The target is the GntR-type helix-turn-helix domain of the gluconate operon transcriptional repressor from Bacillus licheniformis: ASTGVRVACELRMRIISGLIESGTILSENKLAAEFSVSRSPIREALKILASEKIIRLERMGAVVIGL

The starting binder is an antibody Fv: VH: QVQLVQSGAEVKKPGSSVKVSCKASGYTFTDYEMHWVRQAPGQGLEWMGEIDPEDGYTDYNQRFKGRVTITADESTSTAYMELSSLRSEDTAVYYCARALGEDTPIPGIWGQGTLVTVSS VL: DIVMTQTPLSLSVTPGQPASISCRSSQSLLSSLGENLLHWYLQKPGQSPQLLIYEASNRASGVPDRFSGSGSGTDFTLKISRVEAEDVGVYYCMQSRQTPRTFGQGTKLEIK

Here is the predicted structure of the unmutated complex.
Amino acid sequence: ASTGVRVACELRMRIISGLIESGTILSENKLAAEFSVSRSPIREALKILASEKIIRLERMGAVVIGL
Amino acid sequence: QVQLVQSGAEVKKPGSSVKVSCKASGYTFTDYEMHWVRQAPGQGLEWMGEIDPEDGYTDYNQRFKGRVTITADESTSTAYMELSSLRSEDTAVYYCARALGEDTPIPGIWGQGTLVTVSS
Amino acid sequence: DIVMTQTPLSLSVTPGQPASISCRSSQSLLSSLGENLLHWYLQKPGQSPQLLIYEASNRASGVPDRFSGSGSGTDFTLKISRVEAEDVGVYYCMQSRQTPRTFGQGTKLEIK
């Protein structure tokens, strides 16, 4: 799986399990640092989660909606 | 063929600035981060910072505390590193290095290096 | 900053013999995706550094299979199974777990 898909899977799990709460602001830069990857796979992951309506995209990040 | 070609050697006086260029070819410039690493004579490698050329986002080594500025010009596929307030300790070979892959923020392909000599 | 400590700082090896270089980090280099973010570079005399091993154990393109990397967490090793004359230079470990990226002090490999 692509790095972006792997990041998306990890974030999805954190959101579903409640480790990341609804309303949490996700920063591209902080996520890239957290996962130790470039920002490109972070953008890919956020787009995946947004298409699943788990987050809402924002400038340079996202806001967690939840399930 | 991926290539990084850096500008030529420079001799600078203390207190001045230097701007080293790194011309990239053989790949899509905005898909890969560019790193800058320096090496003082006889010494090890020191990471200075990196830039995401897609939007210009930079991350700097705090040791340089505002003296380093890294930029990228998409239209010419050229990255730049500017170091200000030069001191003799800044005498070093300066390297640009493209990230190994689109997803991985590690130096992979290196330029030939640019010697910057700072002397009074 | 993550401190990277290499041992030895210098070694002299008879051609054809193995060599081993250790790198220890002040913090775990294991990422949230399960990868060990430790990399090895070789700088041959008069040349730019070149990547040898990435993510602890993966050989970069074109690197001979006599080079291998191992380790996890904070302890990592680079091994050369049979040293050749072209292997002379300075070997550096580098971590990408966080910024600033930091290198070890270097290990100078010489042929005796």

Structures and outcomes here all come from computational prediction, and none has been measured. Residues are numbered sequentially along each chain, not by an antibody scheme.

At the starting interface, heavy-chain Asp52, Glu54 and Asp55 in CDR-H2 form an acidic patch against target Arg39 and Arg43. CDR-H3 lies against target Thr3, Val37, Ser38 and Pro41. CDR-L1 meets target Arg6, Val7, Glu34 and Phe35, while CDR-L3 reaches target Ser36. Each trial mutates the parent, meaning the best design so far.

Heavy-chain Asp103, in CDR-H3, hydrogen-bonds to target Thr3, rests against Pro41 and uses its backbone to hold Ser38. What verdict would you give Asp103Ser for binding the target?

Result: Favourable; predicted binding goes up, and this variant becomes the parent. The serine touches only target Thr3, but neighbouring heavy-chain Glu102 takes over the contacts with target Ser38 and Pro41 and hydrogen-bonds to Ser40. The smaller residue may let this version of the loop settle more comfortably.

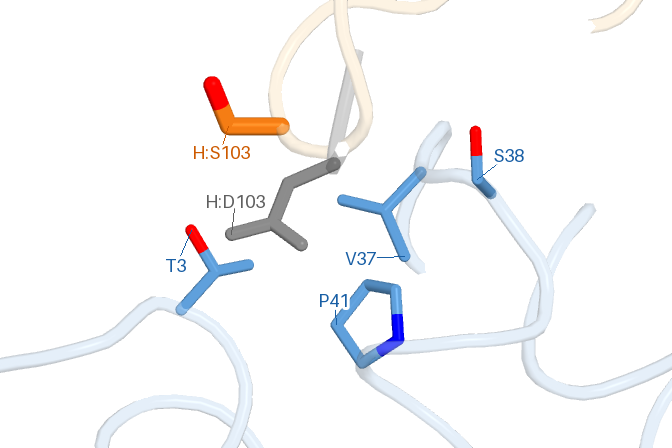
Heavy-chain Asp103Ser, with the old side chain gray, the new one orange, and target Thr3, Val37, Ser38 and Pro41 blue. Here and below, any dashes link polar atoms that lie close in one sampled model; the text counts only contacts that most of the models share.

Heavy-chain Gly101, in the same loop, only grazes target Ser38. What does Gly101Leu do to the strength of the complex?

Result: Nothing notable is predicted, so the parent stays. The leucine finds no lasting partner. New salt bridges from CDR-H2 to target Arg43 may offset the hydrogen bonds lost at target Ser38 and Ser40.

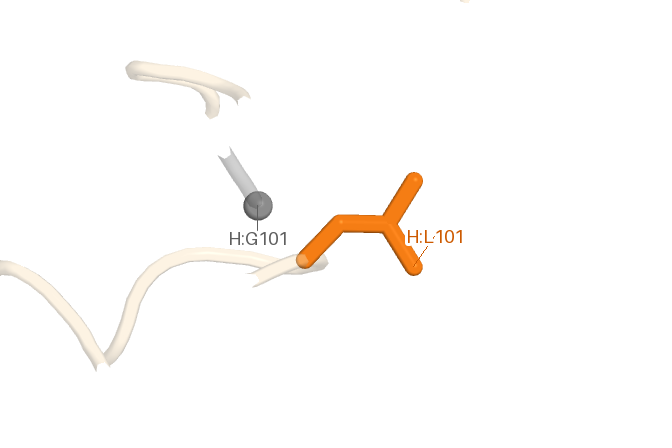
Heavy-chain Gly101Leu, with no target residue near enough to be drawn.

Heavy-chain Pro105, also in CDR-H3, sits against target loop residues Ser36 and Val37. Would you classify Pro105Val as affinity-enhancing, affinity-reducing or neutral?

Result: Affinity-enhancing in the prediction, and the mutation is carried forward. Valine contacts target Val37 and Ser38, and the backbone pairing with Ser38 passes from heavy-chain Glu102 to Ser103. Removing the proline ring probably frees the backbone while keeping a compact nonpolar group against the target loop.

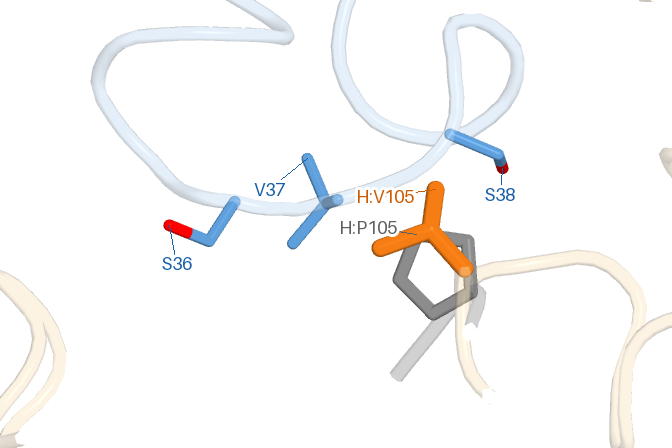
Heavy-chain Pro105Val beside target Ser36, Val37 and Ser38.

Light-chain Ser96, in CDR-L3, makes only glancing contact with target Ser36. Might Ser96Asn make this a weaker binder?

Result: Yes, it is predicted to be far weaker, and serine stays. Asparagine hardly reaches the target either, while adjacent light-chain Arg97 loses a hydrogen bond to target Ser36. The larger side chain may disturb the loop, but the contacts do not explain so large a drop.

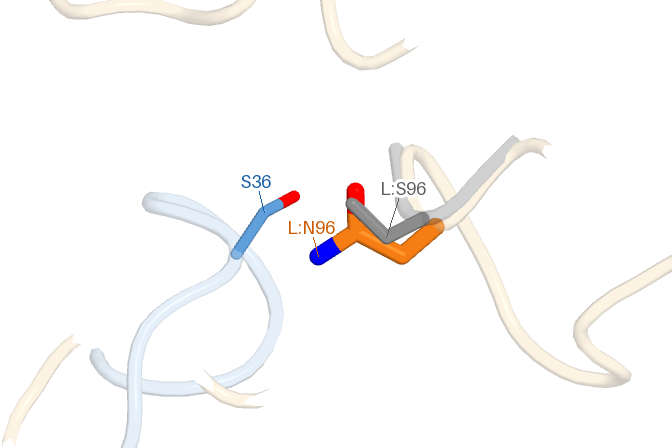
Light-chain Ser96Asn near target Ser36.

In the parent, heavy-chain Glu54 of CDR-H2 only brushes target Arg43. What is your verdict on Glu54Tyr?

Result: Neutral; predicted binding is flat, and the parent stands. Tyrosine lies against target Arg43, as aromatic rings often do with arginine. The loss of contacts with target Val7 and Val37 may cancel any benefit.

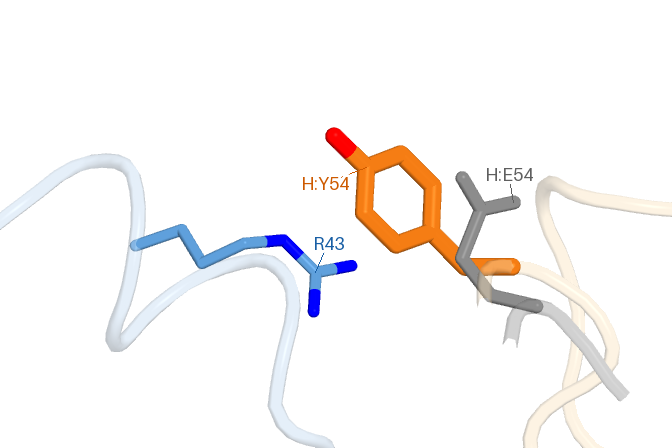
Heavy-chain Glu54Tyr beside target Arg43.

Heavy-chain Glu33, in CDR-H1, rests on target Ser38. What does the charge reversal Glu33Arg do to the strength of the complex?

Result: Nothing notable in the model, and the mutation is not kept. The new arginine sits near the like charge of target Arg39, and some packing is lost elsewhere. These contacts do not explain why the change is tolerated.

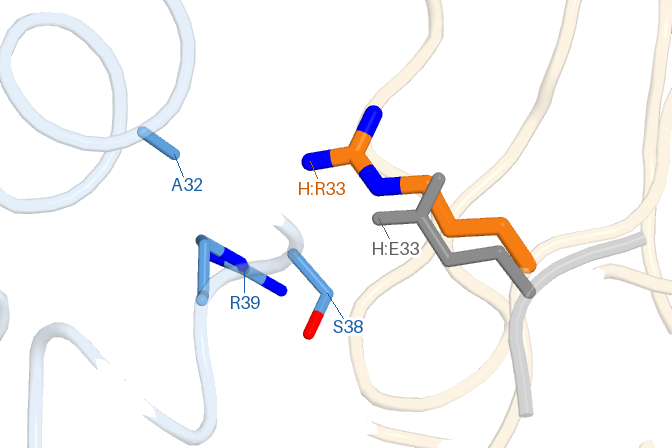
Heavy-chain Glu33Arg with target Ala32, Ser38 and Arg39.

Light-chain Arg97, in CDR-L3, hydrogen-bonds to target Ser36 through both backbone and side chain. Is Arg97Leu affinity-enhancing, affinity-reducing or neutral?

Result: Neutral, as computed, so arginine remains. Leucine keeps the backbone bond, suggesting that the side-chain bond is dispensable. Losing that same bond is therefore unlikely to account for the light-chain Ser96Asn result.

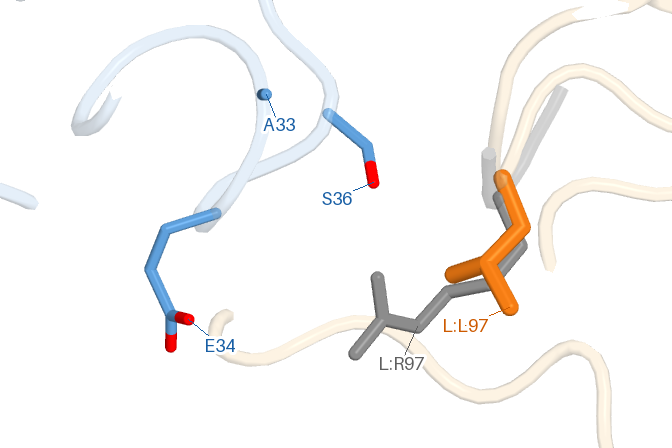
Light-chain Arg97Leu with target Ala33, Glu34 and Ser36.

Back in CDR-H3, heavy-chain Ser103 touches target Thr3 and Pro41 and pairs with the backbone of Ser38. Does Ser103Met make the antibody a weaker binder?

Result: Yes, a weaker binder is predicted, and the parent is unchanged. Methionine keeps those contacts and also reaches target Ser40, but heavy-chain Glu33 and Val105 lose their packing against target Ser38, as does heavy-chain Tyr57 against target Arg39. Its bulk seems to be accommodated at the expense of other residues.

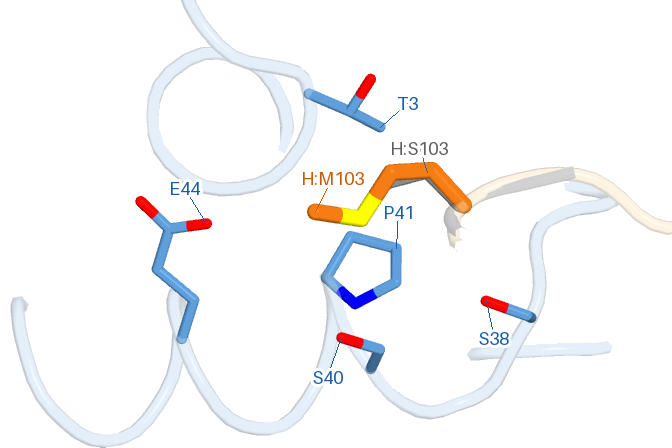
Heavy-chain Ser103Met among target Thr3, Ser38, Ser40, Pro41 and Glu44.

Light-chain Leu33, in CDR-L1, nestles against target Arg6, Val7 and Phe35, and its backbone hydrogen-bonds to Arg6. What verdict would you give Leu33Phe?

Result: Unfavourable; predicted binding falls sharply, and leucine stays. Phenylalanine touches the same residues but loses the backbone bond. A rigid ring may be too large to fit against these helices without displacing the antibody loop.

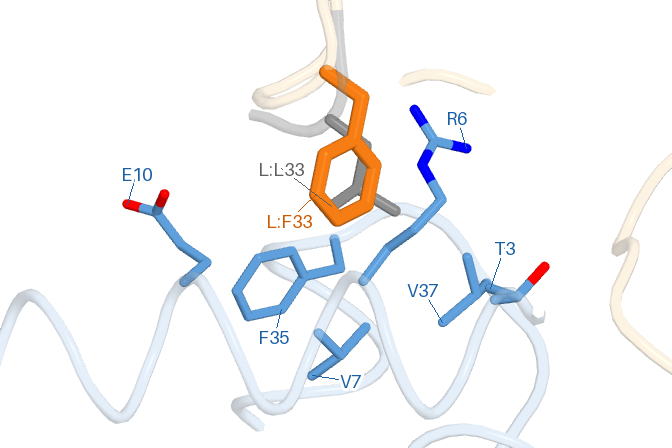
Light-chain Leu33Phe with target residues including Arg6, Val7 and Phe35.

Heavy-chain Ser103 still lies against target Thr3 and Pro41, with its backbone bonded to Ser38. What does Ser103Asp, which restores the starting residue, do to the strength of the complex?

Result: It strengthens the modelled complex, and this variant becomes the parent. Aspartate keeps the serine's contacts and adds a hydrogen bond to target Thr3. That bond cannot be the whole explanation, since the starting design has it too, and there serine is preferred. The difference is heavy-chain Val105, which may let the loop place aspartate more favourably than proline does.

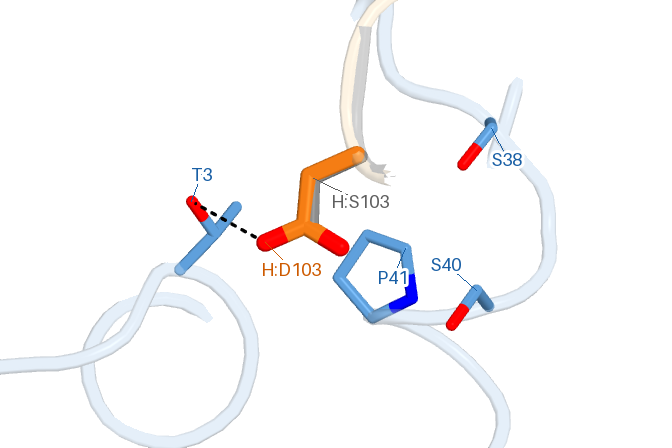
Heavy-chain Ser103Asp with target Thr3, Ser38, Ser40 and Pro41.

Heavy-chain Asp103 now hydrogen-bonds to target Thr3 and Ser38 and touches Pro41. Would you class Asp103Glu as affinity-enhancing, affinity-reducing or neutral?

Result: Slightly affinity-reducing in the prediction, so aspartate is retained. Glutamate preserves these contacts, but its extra length brings it near target Glu44. Mild repulsion between the acids is a plausible cause.

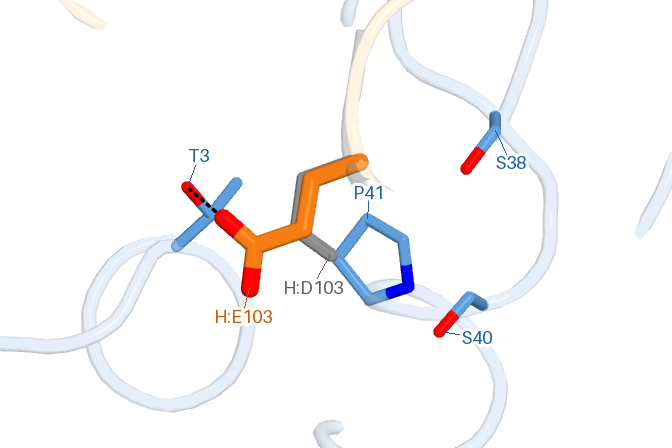
Heavy-chain Asp103Glu with target Thr3, Ser38, Ser40 and Pro41.

Light-chain Ser31, in CDR-L1, scarcely reaches target Phe35. Would Ser31Asn give a weaker binder?

Result: Not weaker, just equivalent by prediction, and the parent stays. Asparagine leans on target Phe35 and hydrogen-bonds to its backbone, while light-chain Ser32 gains a bond to target Arg14. These gains may be balanced by losses, as light-chain Leu33 gives up its bond to target Arg6 and heavy-chain Glu54 its salt bridge to target Arg43.

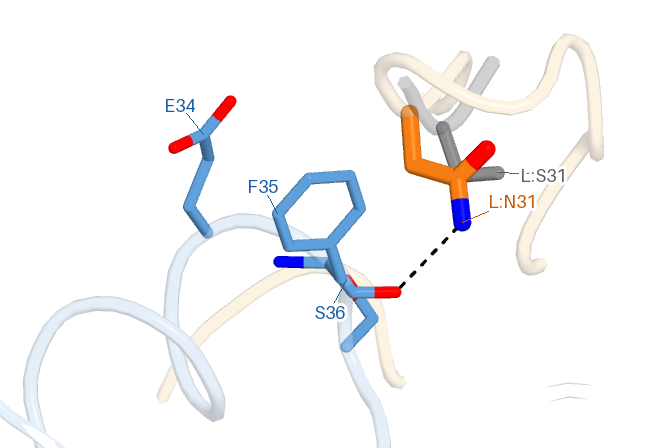
Light-chain Ser31Asn beside target Glu34, Phe35 and Ser36.

Heavy-chain Tyr57, in CDR-H2, lies across target Asn29 and Arg39. How would you judge Tyr57Glu for binding the target?

Result: Probably unfavourable; predicted binding appears to go down, and tyrosine is kept. Glutamate hydrogen-bonds to target Asn29 and still touches Arg39, but forms no salt bridge with it. A broad aromatic surface may suit this spot better than another acid.

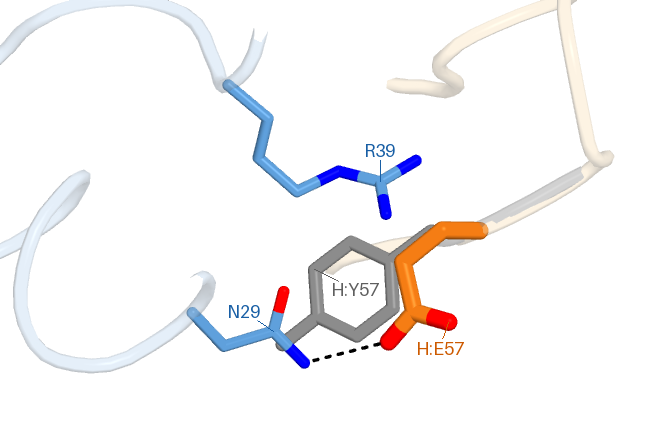
Heavy-chain Tyr57Glu beside target Asn29 and Arg39.

Light-chain Leu33 remains against target Arg6, Val7 and Phe35, with its backbone bonded to Arg6. What does Leu33Trp do to the strength of the complex?

Result: It greatly weakens the predicted complex and is set aside. Like phenylalanine, tryptophan keeps the packing partners but loses the backbone bond, supporting the idea that aromatic bulk fits poorly here. Light-chain Ser31Asn loses that bond with no net cost, so shape probably matters beyond the bond itself.

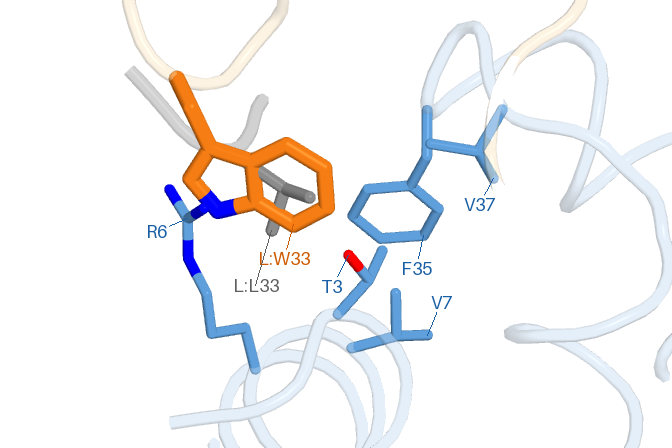
Light-chain Leu33Trp with target Thr3, Arg6, Val7, Phe35 and Val37.

The best design overall is the parent produced by heavy-chain Ser103Asp: VH: QVQLVQSGAEVKKPGSSVKVSCKASGYTFTDYEMHWVRQAPGQGLEWMGEIDPEDGYTDYNQRFKGRVTITADESTSTAYMELSSLRSEDTAVYYCARALGEDTVIPGIWGQGTLVTVSS VL: DIVMTQTPLSLSVTPGQPASISCRSSQSLLSSLGENLLHWYLQKPGQSPQLLIYEASNRASGVPDRFSGSGSGTDFTLKISRVEAEDVGVYYCMQSRQTPRTFGQGTKLEIK

Because heavy-chain position 103 returns to aspartate, this design differs from the start only by heavy-chain Pro105Val, yet its predicted binding is far better.

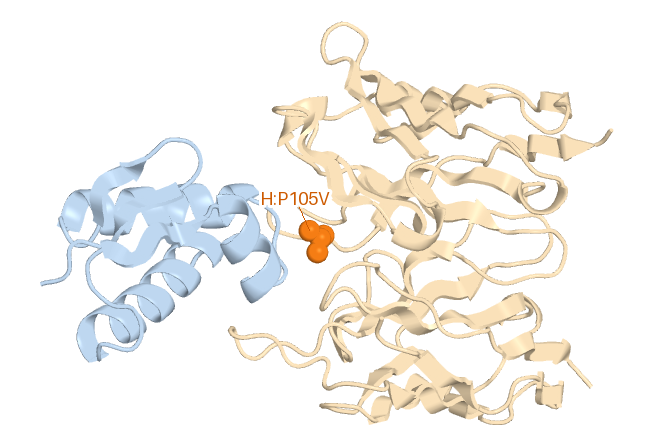
The final complex, with the target pale blue, the binder pale orange and the side chain from heavy-chain Pro105Val as orange spheres.

Against this target, the predictions favour a CDR-H3 that follows the loop around target Ser38, with valine rather than proline at heavy-chain 105 and a short polar residue at 103. With that valine present, aspartate does best at 103, while the longer glutamate costs a little and methionine does worse than serine. They also favour leucine at light-chain 33 against target Arg6, Val7 and Phe35, a small serine at light-chain 96, and probably tyrosine at heavy-chain 57.

The best model keeps acidic CDR-H2 residues facing target Arg39 and Arg43, and light-chain Glu35 facing target Arg6, although of these only heavy-chain Glu54 is varied, and it tolerates tyrosine. Heavy-chain 33 and 101 and light-chain 31 and 97 also accept the substitutions tried, without gain. The changes the predictions most strongly disfavour are aromatic rings at light-chain 33 and asparagine at light-chain 96.